Biochemist: Our target is a DUF6968 family protein from Pseudomonadota, and the binder is a nanobody.

The target sequence: MPSQIFAAERIWFAVAPDGTEHEVVVAIGPPTKAERGEWRSVASVGCLETATHSIAGIDSWQAIELAMRFSARRIGHFAEIGWRFYWERGGELATAQDLACVS

The starting nanobody: QVQLVESGGGSVQPGESLRLSCQASGRISDFHSVAWYRQAPGKQRELVARIFSDGFLEYGDSAWGRFTISRDNTRNTVYLQMTSLNVEDTAVYYCNGQLLVPPYSGRLEDYWGRGTQVTVSS

Predicted complex (target, then binder):
Amino acid sequence: MPSQIFAAERIWFAVAPDGTEHEVVVAIGPPTKAERGEWRSVASVGCLETATHSIAGIDSWQAIELAMRFSARRIGHFAEIGWRFYWERGGELATAQDLACVS
Amino acid sequence: QVQLVESGGGSVQPGESLRLSCQASGRISDFHSVAWYRQAPGKQRELVARIFSDGFLEYGDSAWGRFTISRDNTRNTVYLQMTSLNVEDTAVYYCNGQLLVPPYSGRLEDYWGRGTQVTVSS
Repeated sequence: MPSQIFAAERIWFAVAPDGTEHEVVVAIGPPTKAERGEWRSVASVGCLETATHSIAGIDSWQAIELAMRFSARRIGHFAEIGWRFYWERGGELATAQDLACVS
Repeated sequence: QVQLVESGGGSVQPGESLRLSCQASGRISDFHSVAWYRQAPGKQRELVARIFSDGFLEYGDSAWGRFTISRDNTRNTVYLQMTSLNVEDTAVYYCNGQLLVPPYSGRLEDYWGRGTQVTVSS
């Protein structure tokens, strides 16, 4: 896995559809200006998928905003197929709304 | 049964445009995401662009400002519109589709087409 410096993260307890338990780190990387003039922030959903996503925006603010929205949408996708997320083992349910407004 | 078929590749000169198409044997809208990747000789395969089922877009470093990915569910096709092509864009372009597989604990499965050659030469 590539080494990442995070600008923001959330650590959740997750239960897969088959009942297996996971620690999921949802993370946003610091925005950096890329060669073509766009800004990019890396979004990661931890063990849910090995790939990270480089989210482009027209400035650093938008790159972070879009990376957070991407992360929320991605969590929602996994929730639709049966993943459950919690703030901690035995704790309250966590959802995509806890990462960003995605309406 | 999942099959992805690319088309639209060919030879062009620098500065020209080209549109690639990817069609699925099933419904293209059933994929959680569809993407274009490319691999030039001696280089690793890299993401060019991805479109997710909810319309979110991800563009790789090489595509920003020049390439556009789009989906037409009526034609069951995902397109890659490439403009301002240069010799460094010469590669085999692959269509990738990702499905979330609910019966198997929600893991992602990747499906790949056979690729279409794009050659940019002066």

Where do they meet?

Structural biologist: On a helical face carrying target Phe70, Arg73, Arg74 and His77, and on neighbouring strands. Every structure and binding effect we discuss is computed, not measured. Numbering runs sequentially along each chain, without an antibody scheme.

Biochemist: What does R107L do? That CDR3 arginine has no lasting target contact.

Structural biologist: It comes out ahead in the prediction and is kept. Leucine makes no lasting contact either, but binder His32 gains a hydrogen bond to target Glu49, and binder Asp54 a salt bridge to target Arg74, suggesting an indirect effect.

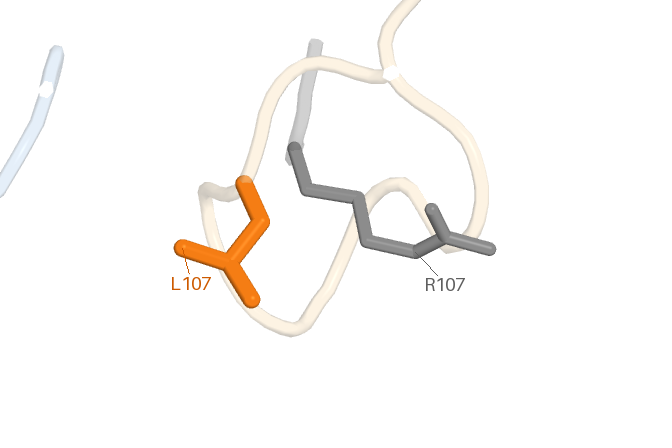
R107L has no target residue near enough to draw; close-ups show old side chains gray, new ones orange and target residues blue. Here and below, any dashes link polar atoms that lie close in one sampled model; the discussion ignores those that don't recur across predictions.

Biochemist: And F52L? In CDR2, Phe52 rests against target His53, Phe70 and Arg74.

Structural biologist: The prediction is essentially unchanged, so Phe52 stays. Leucine touches target Phe70 and His77, and polar contacts gained elsewhere may offset those lost.

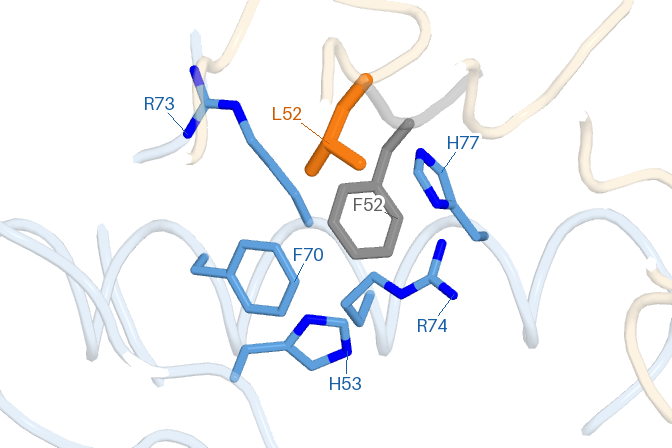
F52L with target His53, Phe70, Arg74 and His77.

Biochemist: What about R50H, where the CDR2 arginine only grazes target His53?

Structural biologist: It underperforms badly in silico, with no reliable placement on the target. So slight a contact doesn't explain that.

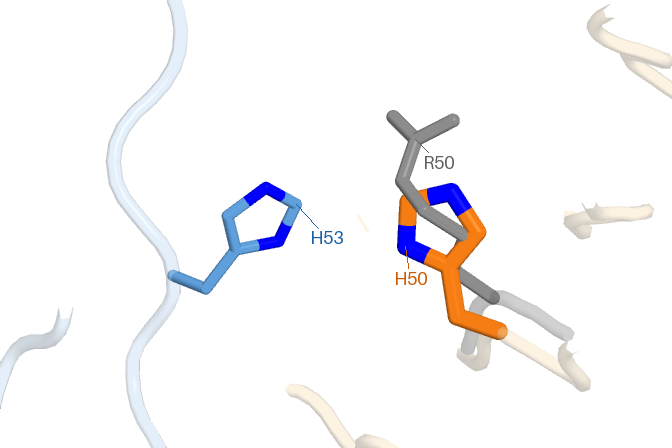
R50H beside target His53.

Biochemist: F52E+F56K changes two CDR2 rings, which together cover target His53, Ile55, Leu66, Phe70 and Arg74. What happens?

Structural biologist: The modelled interface deteriorates sharply, and the pose is uncertain. Charges probably suit the hydrophobic patch around target Phe70 poorly, though neither mutation can be blamed alone.

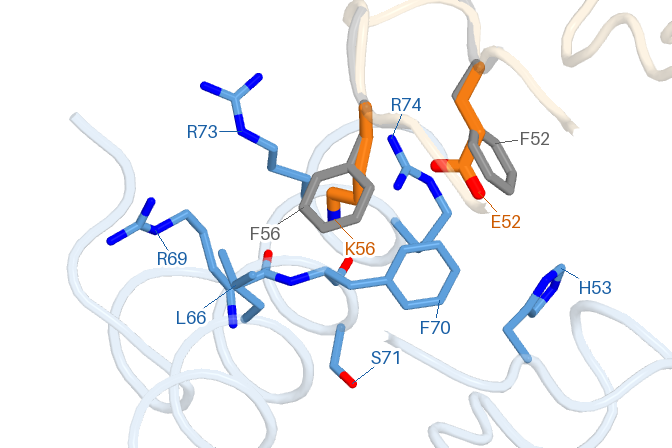
F52E+F56K laid onto the earlier pose, with target His53, Leu66, Phe70 and Arg74.

Biochemist: How about G106L? This CDR3 glycine brushes target Phe78 and Trp83.

Structural biologist: It comes out behind in the prediction. Leucine reaches target His22, Cys47 and Trp83, but binder His32 and Leu100 lose their packing on target His77 and Ile81, respectively. The bulk may displace the loops.

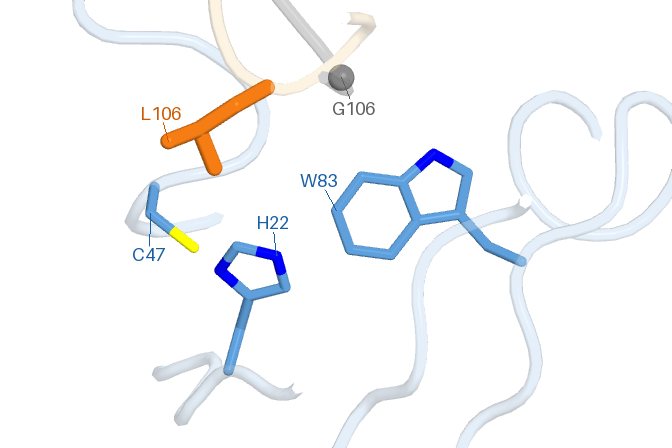
G106L with target His22, Cys47 and Trp83.

Biochemist: And G106N, a polar replacement for that lightly touching glycine?

Structural biologist: That is also expected to hurt. Asparagine lies against target Trp83, while binder Asp61 loses a backbone hydrogen bond to target Arg36. Both mutants suggest the loop prefers glycine's small size or flexibility.

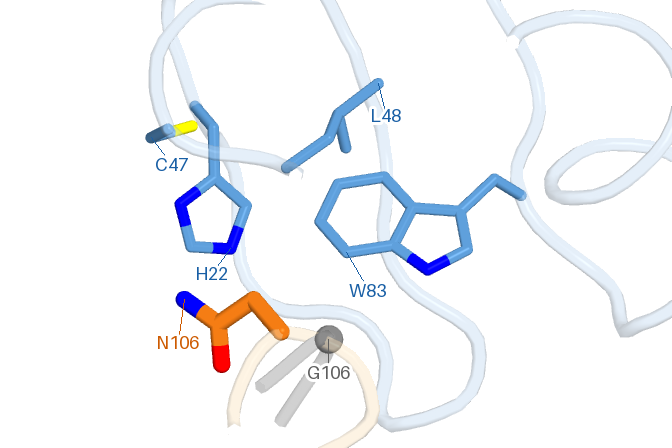
G106N with target His22, Cys47, Leu48 and Trp83.

Biochemist: What of F56Y+Y104R? Binder Phe56 contacts target Ile55, Leu66 and Phe70; Tyr104 in CDR3 skims target Asp18.

Structural biologist: The modelled interaction gets much weaker. Binder Tyr56 meets target Phe70 and Arg73, and Arg104 hardly reaches target Pro17 and Asp18. The added hydroxyl may disfavor the hydrophobic patch, but the two effects aren't separated.

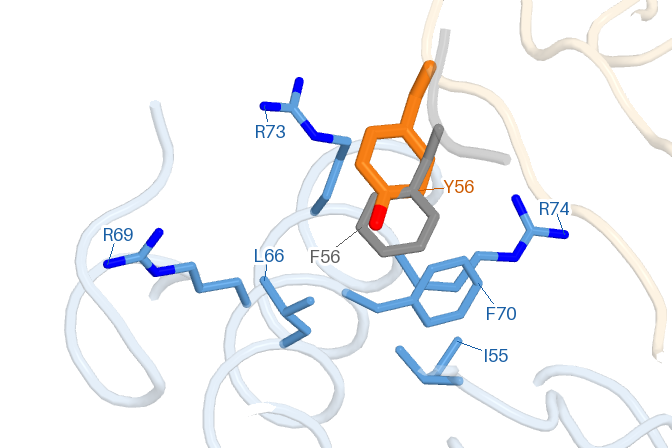
F56Y with target Ile55, Leu66, Phe70 and Arg73.

Biochemist: And D54N? This CDR2 aspartate forms salt bridges with target Arg73 and Arg74.

Structural biologist: It falls far behind in the prediction, without a dependable pose. Asparagine is similar in size but neutral, so the negative charge probably matters beside those arginines.

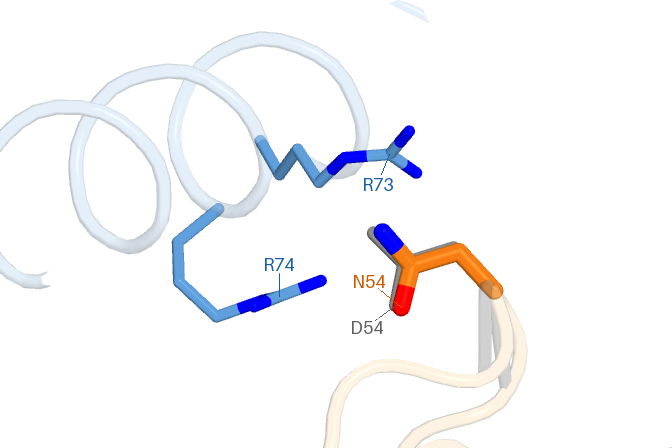
D54N laid onto the earlier pose, with target Arg73 and Arg74.

Biochemist: What does F52M do to the ring's seat on target His53, Phe70 and Arg74?

Structural biologist: The modelled interface deteriorates. Methionine retains only target Phe70, and binder Asp54 loses its bridge to target Arg74. A flexible chain may support this region less well than a ring or branched leucine.

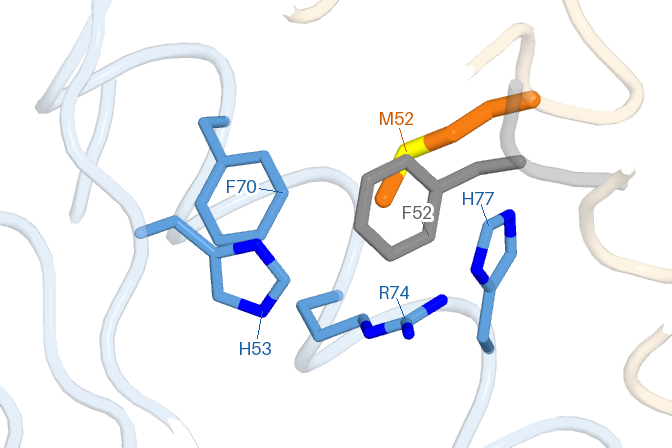
F52M with target His53, Phe70, Arg74 and His77.

Biochemist: How does L100F fare? In CDR3, Leu100 leans on target Phe78 and Ile81.

Structural biologist: It outperforms the best design so far in silico and joins R107L. Phenylalanine keeps both contacts and adds target His77, plausibly covering more of the helix. Binder Ser53 and Gly106 gain hydrogen bonds to target His77 and Trp83, respectively, and binder Leu108 meets target Phe78.

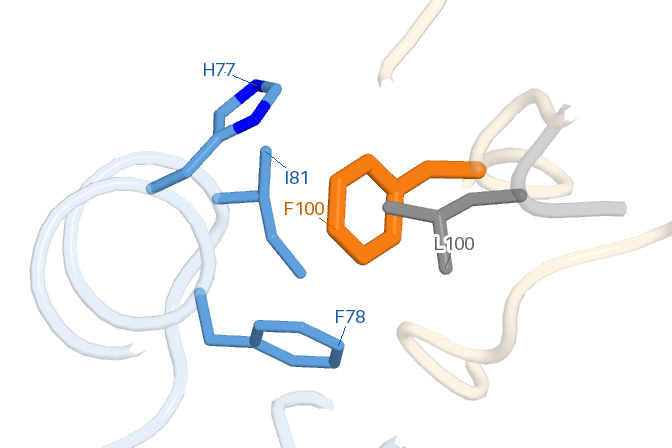
L100F with target His77, Phe78 and Ile81.

Biochemist: Then D54N+F100W, changing the partner of target Arg73 and Arg74 and the ring on target His77, Phe78 and Ile81?

Structural biologist: It is expected to hurt greatly, and no convincing pose emerges. D54N did that alone, so we learn little about tryptophan.

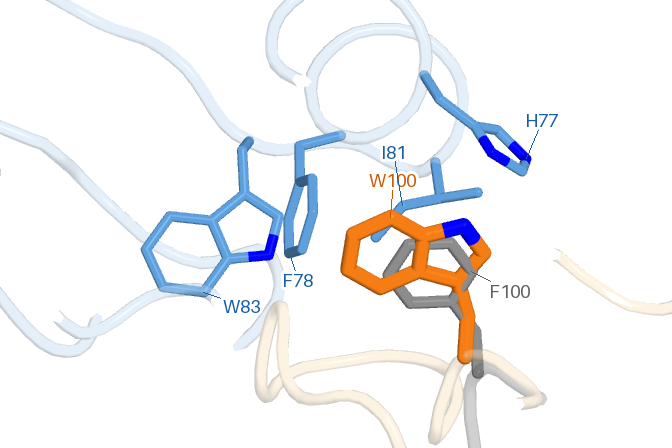
F100W laid onto the earlier pose, with target His77, Phe78, Ile81 and Trp83.

Biochemist: What about F56M, replacing the ring against target Ile55, Leu66 and Phe70?

Structural biologist: The modelled interaction gets far weaker. Methionine touches target Phe70 and Arg73 but leaves Ile55 and Leu66. That patch seems to need a broad, nonpolar ring.

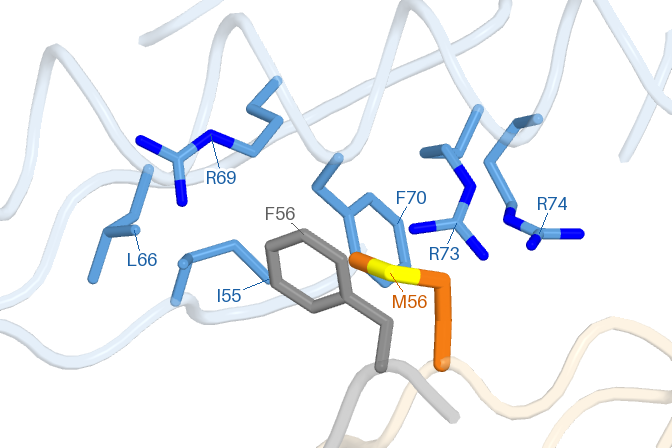
F56M with target Ile55, Leu66, Phe70 and Arg73.

Biochemist: And F52L with binder Phe100 present? Phe52 still contacts target His53, Phe70 and Arg74.

Structural biologist: Here it underperforms severely in silico and has no trustworthy placement. It was neutral earlier, so its effect apparently depends on the surrounding sequence.

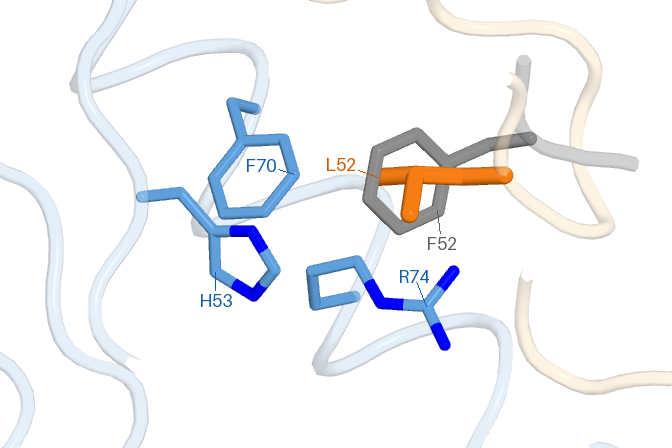
F52L with target His53, Phe70 and Arg74.

Biochemist: What about F100L+S105V? In CDR3, Phe100 covers target His77, Phe78 and Ile81, while Ser105 grazes target Ala16, Pro17 and Asp18.

Structural biologist: This mutant comes out far behind in the prediction. Leucine loses target His77, and valine only brushes target His22 and Trp83. The other contacts gained with L100F vanish too, so the reversal probably contributes, though valine may as well.

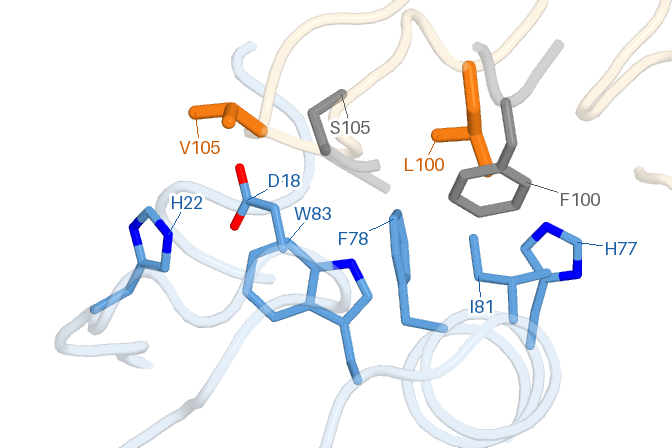
F100L+S105V with target His22, His77, Phe78, Ile81 and Trp83.

Biochemist: And F100A+Y104R? Binder Phe100 has those same helix contacts, and Tyr104 now shares a backbone hydrogen bond with target Asp18.

Structural biologist: The modelled interface improves, and both mutations are kept. Alanine touches only target Ile81, but binder Arg104 hydrogen-bonds to the backbone of target Glu80, and binder Gly106 pairs backbones with target Ile81. A smaller residue may let CDR3 settle differently along the helix, but neither mutation earns the credit alone.

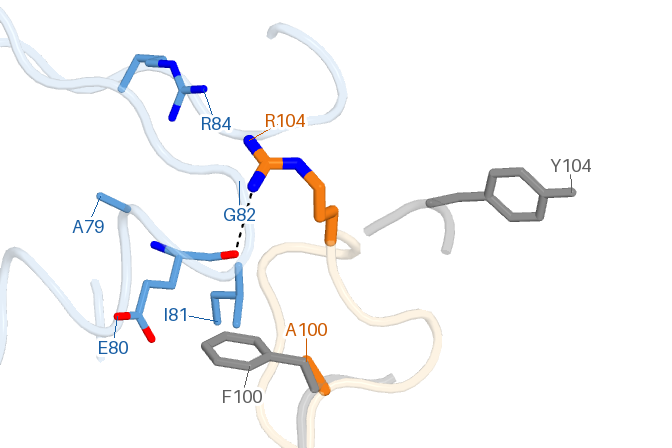
F100A+Y104R, with the old binder laid onto the new pose, near target Glu80, Ile81 and Gly82.

Biochemist: What does F52L do in this background, where the ring contacts target Phe70, Arg74 and His77?

Structural biologist: It comes out about level in the prediction, so Phe52 remains. Leucine holds target Phe70 and His77; new hydrogen bonds from binder His32 and Ser53 may compensate for the lost contacts.

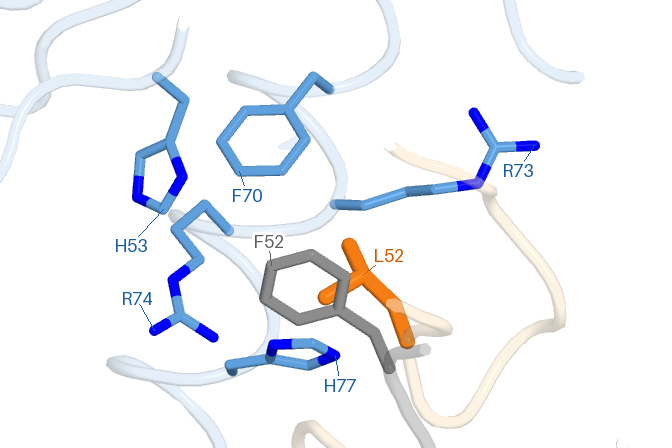
F52L among target Phe70, Arg73, Arg74 and His77.

Biochemist: How about E58D? This CDR2 glutamate lies against target His53 and hydrogen-bonds to it.

Structural biologist: The modelled interface deteriorates greatly. Aspartate keeps that bond and touches target Phe70, but binder Phe56 leaves target Ile55, and binder Tyr59 loses its backbone bond to target Arg40. The shorter chain may pull CDR2 out of position.

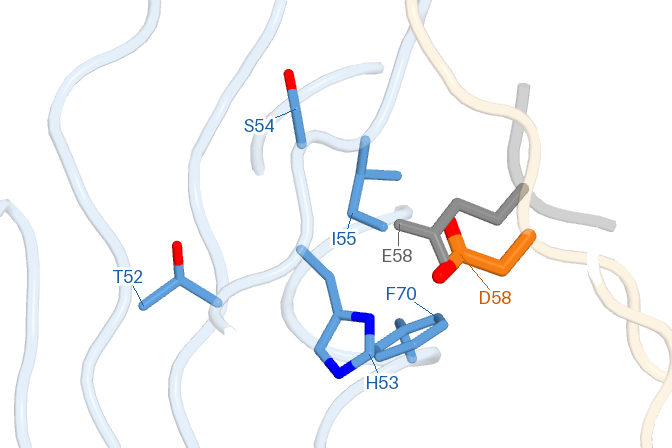
E58D with target His53, Ile55 and Phe70.

Biochemist: And S105R, where the CDR3 serine now lightly touches target Pro17 and Ile81?

Structural biologist: It is expected to hurt badly. Arginine merely skims target Pro17, while binder Arg104 loses its bond to target Glu80 and binder Leu108 leaves target Phe78. Extra bulk or adjacent positive charges may unsettle the loop.

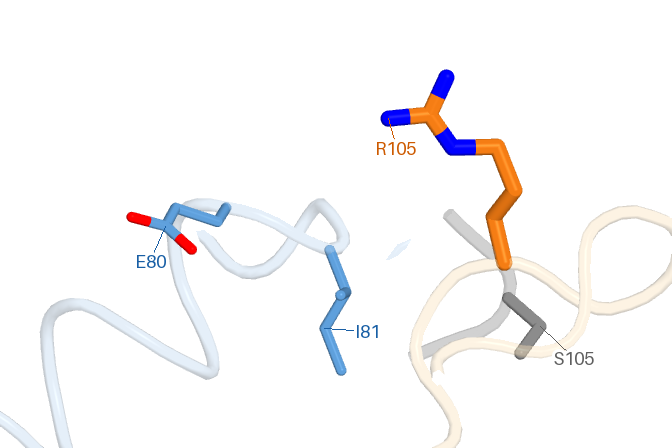
S105R with target Glu80 and Ile81.

Biochemist: Which design is best overall?

Structural biologist: The one carrying L100A+Y104R+R107L relative to the start. It comes out far ahead of that nanobody in the prediction, with a confidently modelled interface.

Its sequence: QVQLVESGGGSVQPGESLRLSCQASGRISDFHSVAWYRQAPGKQRELVARIFSDGFLEYGDSAWGRFTISRDNTRNTVYLQMTSLNVEDTAVYYCNGQLAVPPRSGLLEDYWGRGTQVTVSS

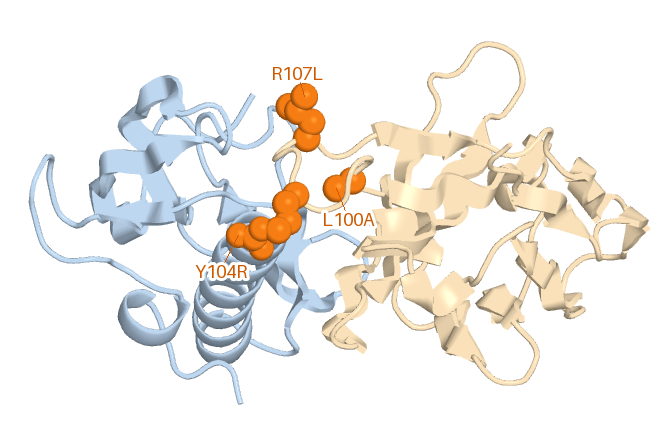
The final complex, with the target pale blue, the binder pale orange and the side chains of L100A+Y104R+R107L as orange spheres.

Biochemist: So what does this target want from a binder?

Structural biologist: In CDR2, the predictions favor phenylalanines at 52 and 56 around target Phe70, a negative Asp54 beside target Arg73, and the reach of Glu58 toward target His53. They also favor keeping binder Arg50. Framework Asp61 and Trp64 contact the region around target Arg36 and Arg40, though neither was varied.

In CDR3, they favor Ala100 together with Arg104 near target Glu80 and Ile81, small Ser105 and Gly106, and leucine over arginine at 107. They argue against neutralizing binder Asp54, shortening Glu58, replacing Phe56 or enlarging positions 105 and 106, and they tolerate leucine at 52 only in some backgrounds.